Q: The target is a PRD domain-containing protein from Lactobacillus gigeriorum: MVLLLSKNAKDLLEKIHDSSLYLKVISFVQGLIDKNQLEPTEIQEKVLVNHLIEMVGRAKNGTALEEVDPVIFSNVSNSSLELADKVVKYIEKNIGKLSESEKYVLSIHFENMIIN

The starting binder is this nanobody: QVQLQESGGGLVQPGGSLRLSCAASGSIFFILTMGWYRQDPGKGRELVALIYIFGRPYYAGSVKGRFTISRDNAKNTVYLEMSSLKPEDTAVYYCNALAYLKGLSLGGFWGQGTQVTVSS

Backbone model:
């Protein structure tokens, strides 16, 4: 059974006044997961939802993701980077700019799903 | 905040073995990756081994087949089993973690390093 990111988001979004942009990004990412036949575990979905909520918040507020050592990303596959790039571009088109590191950090979430 | 505590470094002869440990403590929600890097004086840090918490390990070519990375999720601890050690493995070994804090913010953390010396 495919788990739904939106169900994992309920508790985290209850405290957000206007969650519509968050849900749009979560739905977009669910579409990528489905289209690419990824099978995240329940824990992987919860971690990804937490990360997406933070990404949307940073894009809305114009804040930058903390710098992370680029060596961490040296073994991330091109397919994971491409998925992350699509999400970053969707957020930048619809919400606001994100720092370069957002693609790389998000890609680890997709890499963990592919390796499953 | 998160602290990484390395242990297990030391002096060994060529062909010997060591086991490095790195325990993460603090206000941790979830650890996404842990790994080991090493640094020779005057050079940058190079990846030795990396483990995604839900995925398979990755190794640098120079250590593949000789080193094994593993983790204990209950202890938030990563291990590096080093065998068939060579003088070229001499370096300071640093633990690294990419983790979500309990406030849901993401951070990268480094240990203080542990010296491994392979010499006769």
């Amino acid at each position: 059974m495919v788990l739904l990111l939106s169900k994992n988001a309920k508790d985290l979004l209850e405290k957000i006044h206007d969650s519509s942009l968050y849900l749009k990004v979560i739905s977009f990412v669910q579409g990528l997961i489905d289209k690419n036949q990824l099978e995240p575990t329940e824990i992987q979905e919860k971690v990804l939802v937490n990360h997406l909520i933070e990404m949307v918040g940073r894009a809305k507020n114009g804040t930058a993701l903390e710098e992370v050592d680029p060596v961490i990303f040296s073994n991330v596959s091109n397919s994971s980077l491409e998925l992350a790039d699509k999400v970053v571009k969707y957020i930048e088109k619809n919400i606001g700019k994100l720092s370069e590191s957002e693609k790389y950090v998000l890609s680890i979430h997709f890499e963990n799903m592919i390796i499953n | 905040q998160v602290q990484l505590q390395e242990s297990g470094g030391g002096l060994v002869q060529p062909g010997g073995s060591l086991r490095l440990s790195c325990a993460a403590s603090g206000s941790i929600f979830f650890i996404l990756t842990m790994g080991w890097y090493r640094q020779d004086p005057g050079k940058g840090r190079e990846l030795v081994a990396l483990i995604y918490i839900f995925g398979r390990p990755y190794y640098a070519g120079s250590v593949k087949g000789r080193f094994t990375i593993s983790r204990d999720n209950a202890k938030n601890t990563v291990y590096l089993e080093m065998s068939s050690l060579k003088p070229e493995d001499t370096a300071v070994y640093y633990c690294n973690a990419l983790a979500y804090l309990k406030g849901l913010s993401l951070g990268g953390f480094w240990g203080q390093g542990t010296q491994v010396t392979v010499s006769s």

A: All structures and binding outcomes here are computed predictions, not measurements.

Q: With each chain numbered sequentially, what consequence does the binder substitution Y100F have?

A: Predicted binding becomes weaker. In CDR3, Y100 rests against the target's V47, H51 and H109 and hydrogen-bonds to both histidines. Phenylalanine lacks only the hydroxyl, yet the mutant cannot be placed reliably, which suggests those bonds anchor the binder.

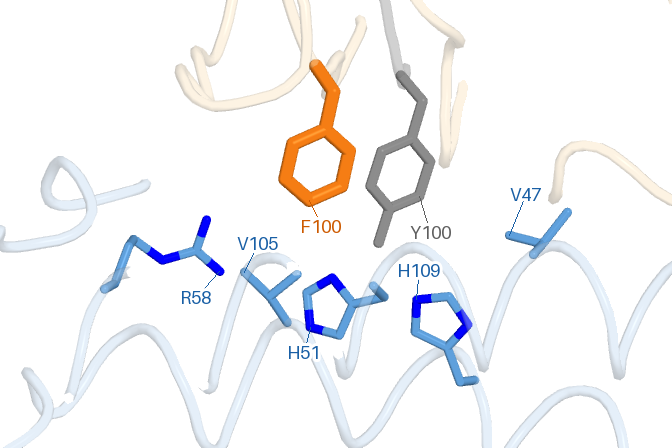
Y100F near target V47, H51, R58, V105 and H109, with the old side chain gray, the new one orange and target residues blue. These views use one predicted model apiece and draw its polar contacts as dashes; only those that persist from model to model count as bonds in the text.

Q: Suppose L98G were present. Would this be a poorer binder?

A: Yes, a poorer one is predicted. L98 in CDR3 touches target V68, and with glycine no convincing complex emerges. Lost hydrophobic contact or a floppier loop could be responsible.

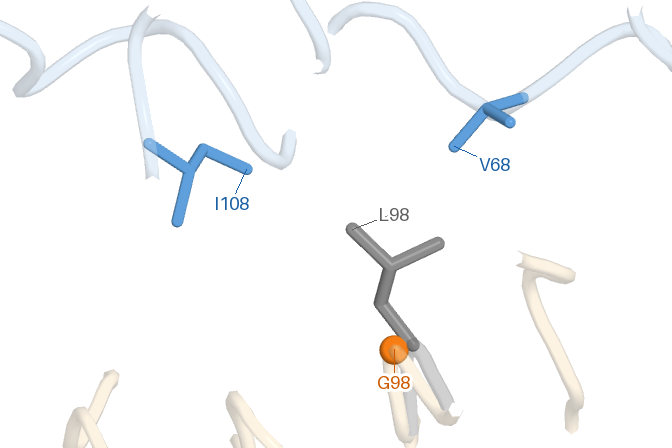
L98G, laid onto the earlier pose, with target V68 and I108.

Q: Is it correct that F54N outperforms the starting design?

A: Correct, in the model, and it becomes the current lead. In CDR2, F54 leans on target I43, whereas asparagine meets target I115 and hydrogen-bonds to its backbone. That bond may outweigh the contacts that binder T33 and Y52 lose with target I108.

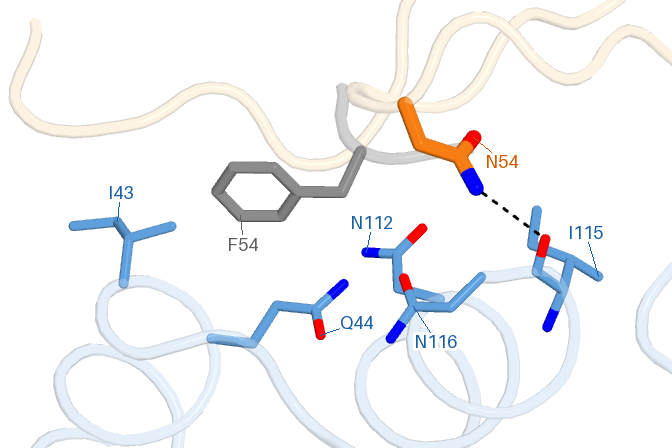
F54N with target I43, Q44, N112, I115 and N116.

Q: What happens to binding with F30H and Y58N together?

A: It is predicted to fall sharply. In CDR1, H30 keeps phenylalanine's contact with target I43 but loses V47. In CDR2, N58 still touches target N75 and adds a bond to the I72 backbone. The binder shifts, and its framework Y37 leaves target V71 and I72. Neither substitution can be blamed alone.

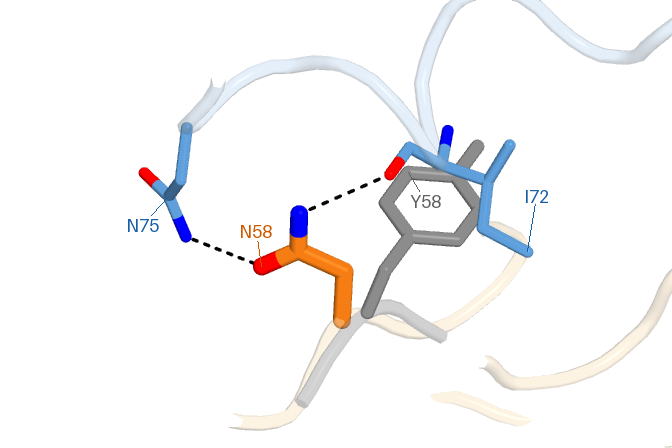
Y58N with target I72 and N75, the old binder laid onto the new pose.

Q: True or false: with T33K, the binder no longer matches the current lead.

A: False; it is predicted to bind about as well. T33 in CDR1 grazes target I108, while lysine lies against it and bonds to the target's I72 backbone. The added contacts bring no evident benefit, so T33 stays.

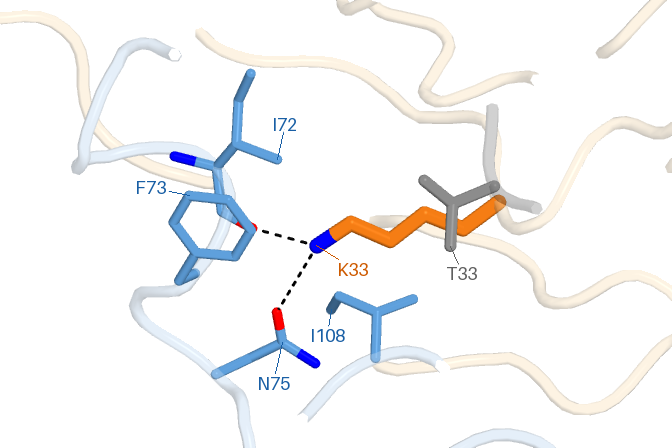
T33K with target I72, F73, N75 and I108.

Q: If we introduced Y52L and L104V, should we expect improvement?

A: No, expect a steep decline. Y52 in CDR2 hydrogen-bonds to target N75 and touches E111, N112 and I115, while L104 in CDR3 meets target N50. With both shortened, the model finds no dependable placement, leaving their separate effects unclear.

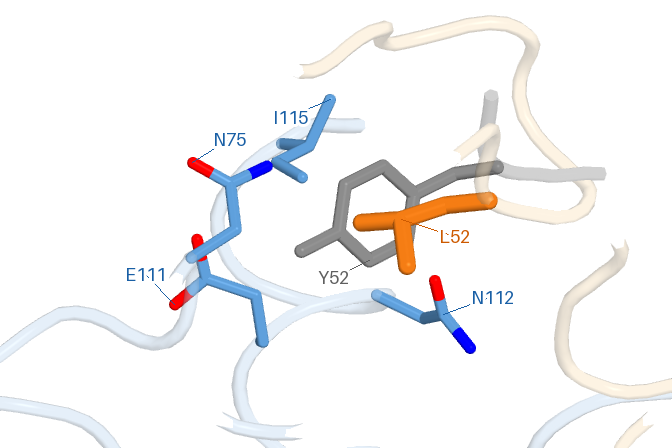
Y52L with target N75, E111, N112 and I115.

Q: What does L98M do to binding?

A: Modelled binding weakens. In the current lead, L98 sits against target I108; methionine keeps that contact and adds I72. The contacts don't explain the decline, though branched leucine may fit better than a flexible chain.

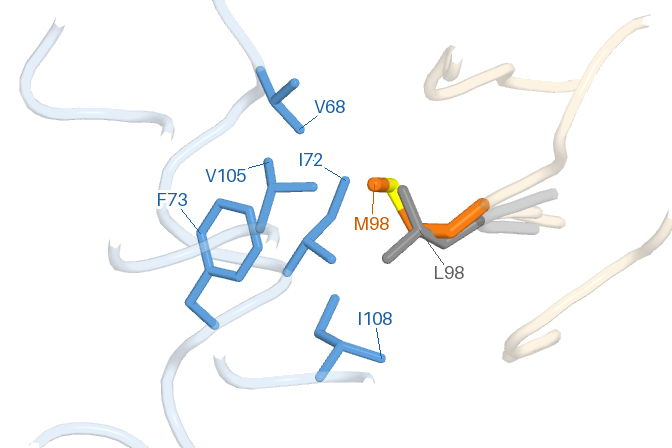
L98M with target V68, I72, F73, V105 and I108.

Q: Suppose the binder carried F30Y. Would it be poorer?

A: No, it is predicted to be about as good. Either ring covers target I43 and V47, so the hydroxyl seems to add little. F30 stays.

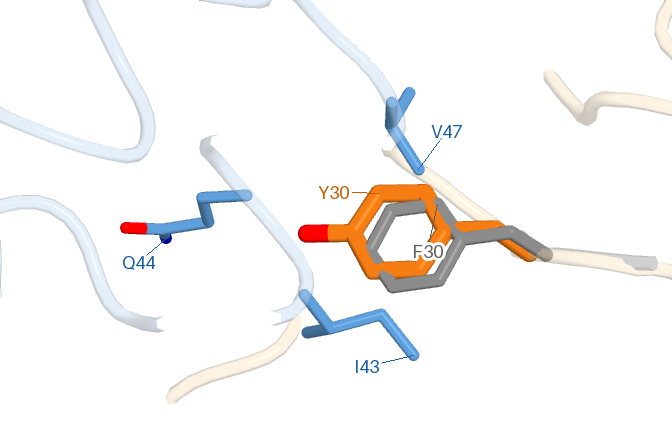
F30Y with target I43, Q44 and V47.

Q: Is it fair to say N54H outperforms the current lead?

A: No, computed performance is on par, and N54 stays. Histidine gives up the bond to the target's I115 backbone and only brushes I115 and N116. That bond alone therefore probably doesn't explain the gain from F54N; this spot may simply prefer a polar residue.

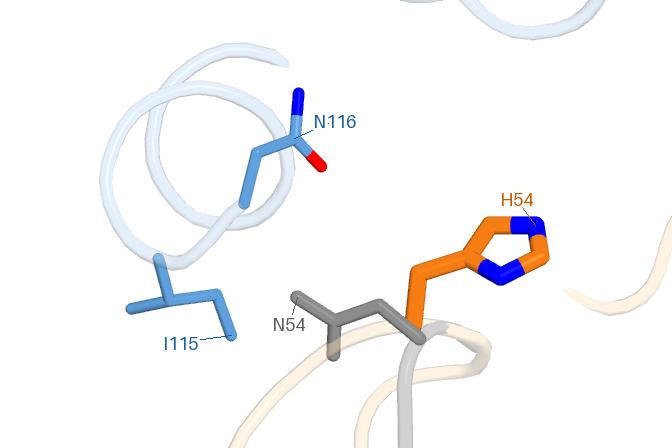
N54H with target I115 and N116.

Q: What happens in the mutant with L32E and R56H?

A: Predicted binding drops greatly, with no trustworthy complex. L32 in CDR1 nestles against target I108 and H109, and R56 in CDR2 lies along target I115. Burying glutamate's charge could be costly, but shortening the arginine may also matter.

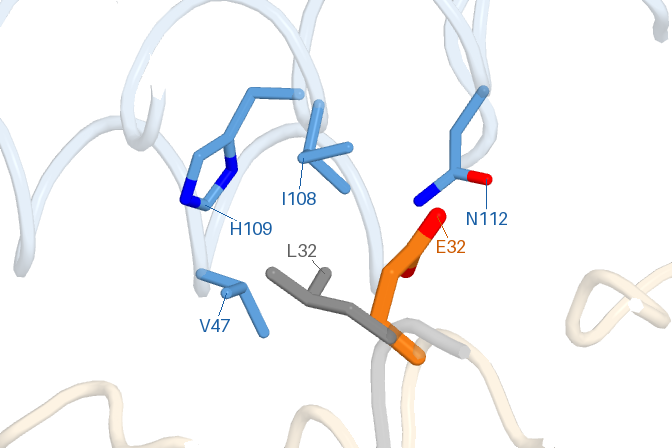
L32E, laid onto the earlier pose, with target V47, I108, H109 and N112.

Q: True or false: F29L binds less well than the current lead.

A: True, as modelled. F29 in CDR1 skims target V47, while leucine settles on I43. Elsewhere, binder F30 gains target Q44, binder Y37 trades target V71 and I72 for a bond to D69, and binder L32 loses target H109. The losses may outweigh the gains.

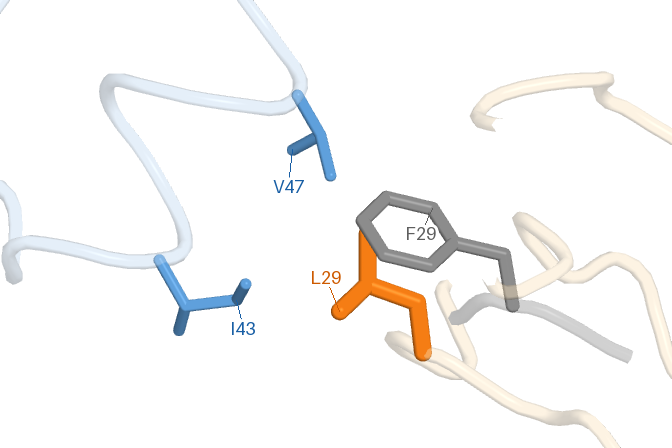
F29L with target I43 and V47.

Q: Should we expect improvement from Y52L with Y58N?

A: No, expect no meaningful change, and neither is kept. L52 retains target E111 and N112 but loses I115 and the N75 bond, while N58 scarcely reaches target N75. This tolerance casts suspicion on L104V and F30H in the earlier pairs, without isolating either.

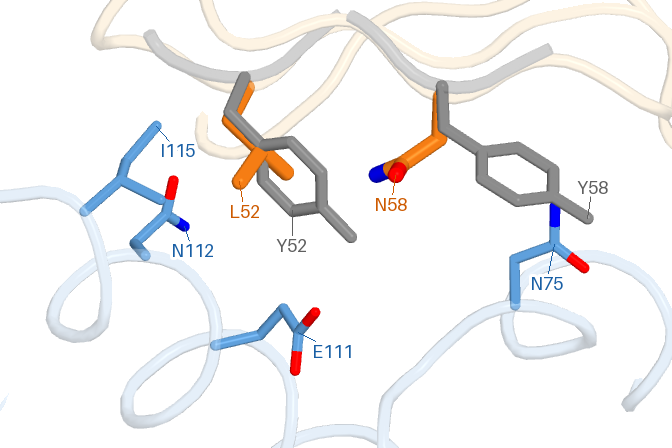
Y52L and Y58N with target N75, E111, N112 and I115.

Q: What consequence do L50N and Y58F have together?

A: Predicted binding becomes stronger, and both join the current lead. In CDR2, binder L50 hardly touches target N75, whereas asparagine hydrogen-bonds to it, and binder Y52 loses its own bond there. F58 keeps a ring against target N75. Pairing two amides plausibly helps, but the credit cannot be divided.

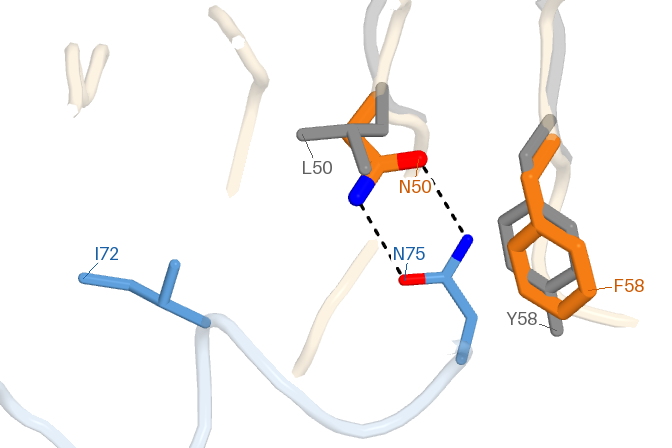
L50N and Y58F with target I72 and N75.

Q: Suppose F30Y were added to this new lead. Would binding suffer?

A: No, the prediction is again about level. The ring still covers target I43 and V47, and a new bond from the binder's I53 backbone to target N112 brings no clear gain. F30 remains.

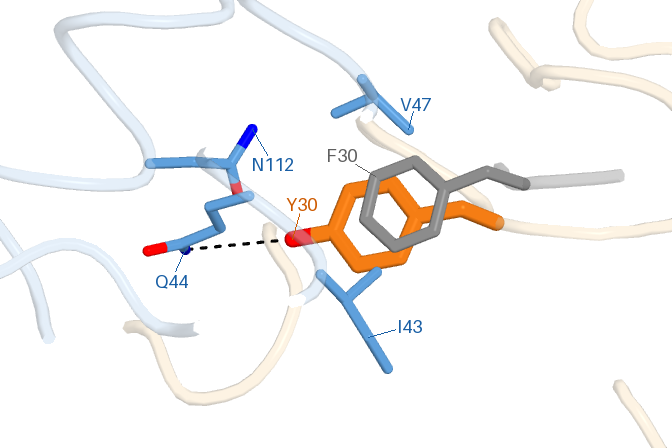
F30Y with target I43, Q44, V47 and N112.

Q: Is it correct that Y52K beats the current lead?

A: No, they are modelled as on par, so Y52 stays. Lysine keeps target E111 and I115 but drops I108 and N112, and binder L98 also loses target I108. A positive charge near the glutamate may compensate.

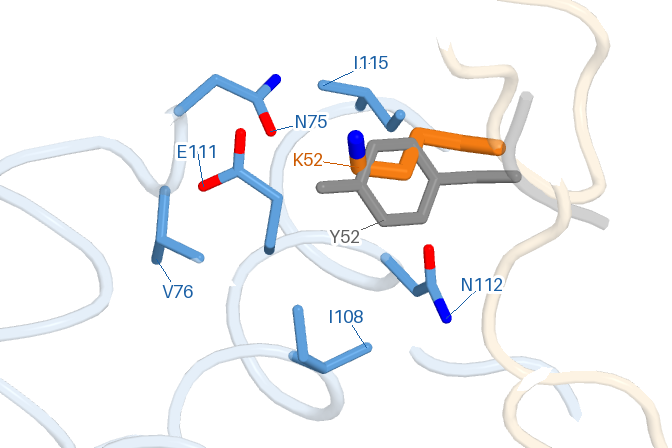
Y52K with target N75, V76, I108, E111, N112 and I115.

Q: What happens to binding with F58Y?

A: It is expected to stay put, and F58 is retained. Both rings rest on target N75. Since restoring the hydroxyl matters so little, L50N probably supplies the earlier pair's gain.

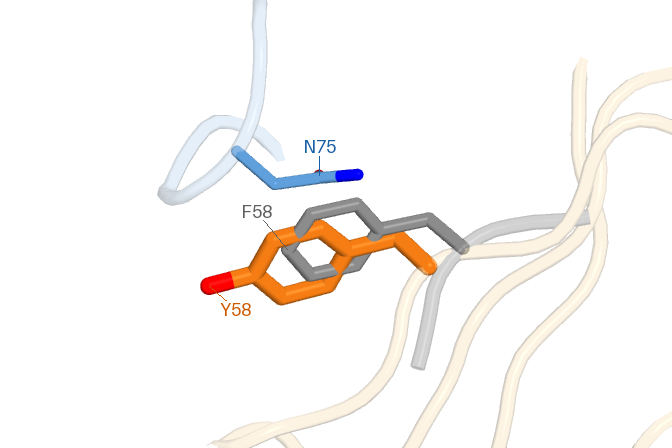
F58Y with target N75.

Q: True or false: Y52M with Y100L falls short of the current lead.

A: True, predicted binding is far weaker. M52 keeps only target E111 and N112. L100 touches target V47 but loses both histidines, H51 and H109. Given Y100F and the tolerance at binder position 52, Y100L is the likelier cause, though it is not isolated.

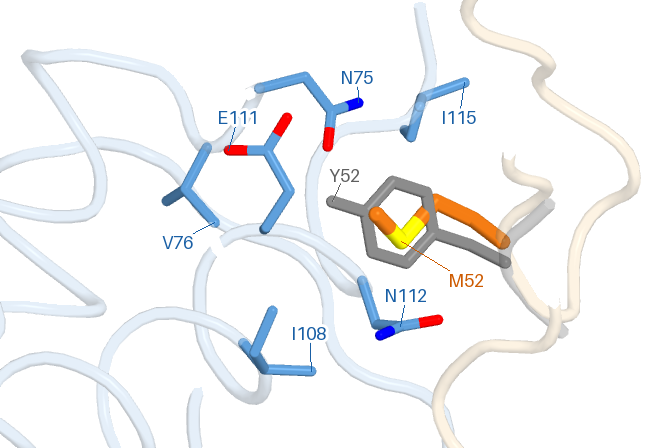
Y52M with target N75, V76, I108, E111, N112 and I115.

Q: If we introduced F29W, should the binder improve?

A: Yes, improvement is expected, and W29 joins the current lead. F29 by now contacts target I43, K46 and V47; tryptophan spans target K46, V47 and N50, perhaps covering that helix better with its broader ring. The binder's I53 backbone also bonds to target N112, and binder N54 switches its bond from target I115 to N116.

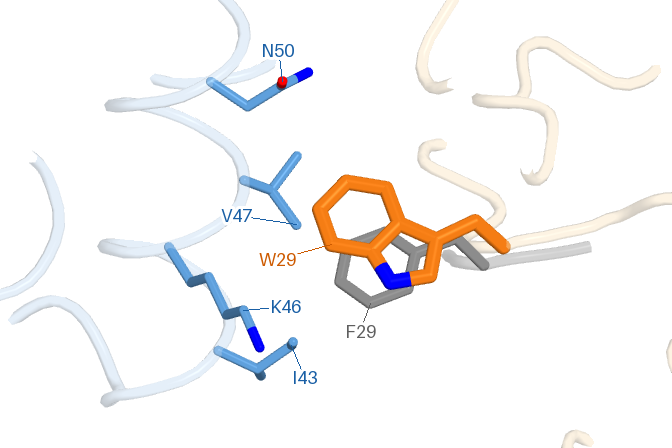
F29W with target I43, K46, V47 and N50.

Q: What consequence does I53G have?

A: Computed binding strengthens, and G53 is kept. This CDR2 position stops packing against target N112 but retains its backbone bond to it. The backbones of binder L32 and N54 now bond there too, although binder Y52 loses target N112 and I115. Removing the side chain seemingly lets the loops close around the target's asparagine.

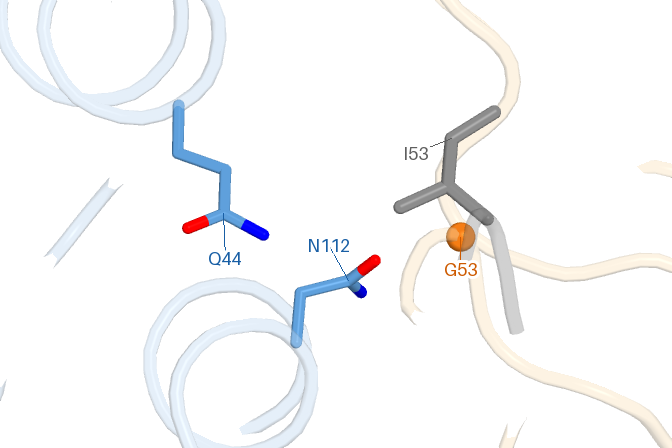
I53G with target Q44 and N112.

Q: Which design is best overall?

A: The one carrying F29W, L50N, I53G, F54N and Y58F, which has a confidently modelled interface and is predicted to bind far better than the start: QVQLQESGGGLVQPGGSLRLSCAASGSIWFILTMGWYRQDPGKGRELVANIYGNGRPFYAGSVKGRFTISRDNAKNTVYLEMSSLKPEDTAVYYCNALAYLKGLSLGGFWGQGTQVTVSS

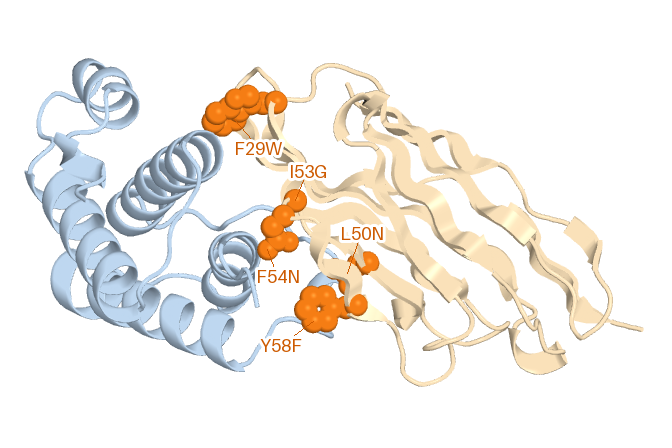
The whole final complex, target pale blue and binder pale orange, with side chains that differ from the start as orange spheres.

Q: What does this target want from a binder?

A: The predictions favor tyrosine at binder position 100, hydrogen-bonded to target H51 and H109, with hydrophobic support around it. That means tryptophan at 29 and phenylalanine or tyrosine at 30 over the helix bearing target I43 and V47, and leucine at 98 against target V68 and I108. Binder L32 and L104 seem worth keeping, though that evidence comes from paired substitutions.

In CDR2, they favor hydrogen bonding and less bulk: asparagine at 50 for target N75, glycine at 53 beside target N112, and a polar residue at 54. Binder positions 52 and 58 are more forgiving.

They argue against removing the binder's Y100 hydroxyl, putting glycine or methionine at 98 or leucine at 29 and, less certainly, against glutamate at 32, histidine at 30 or valine at 104.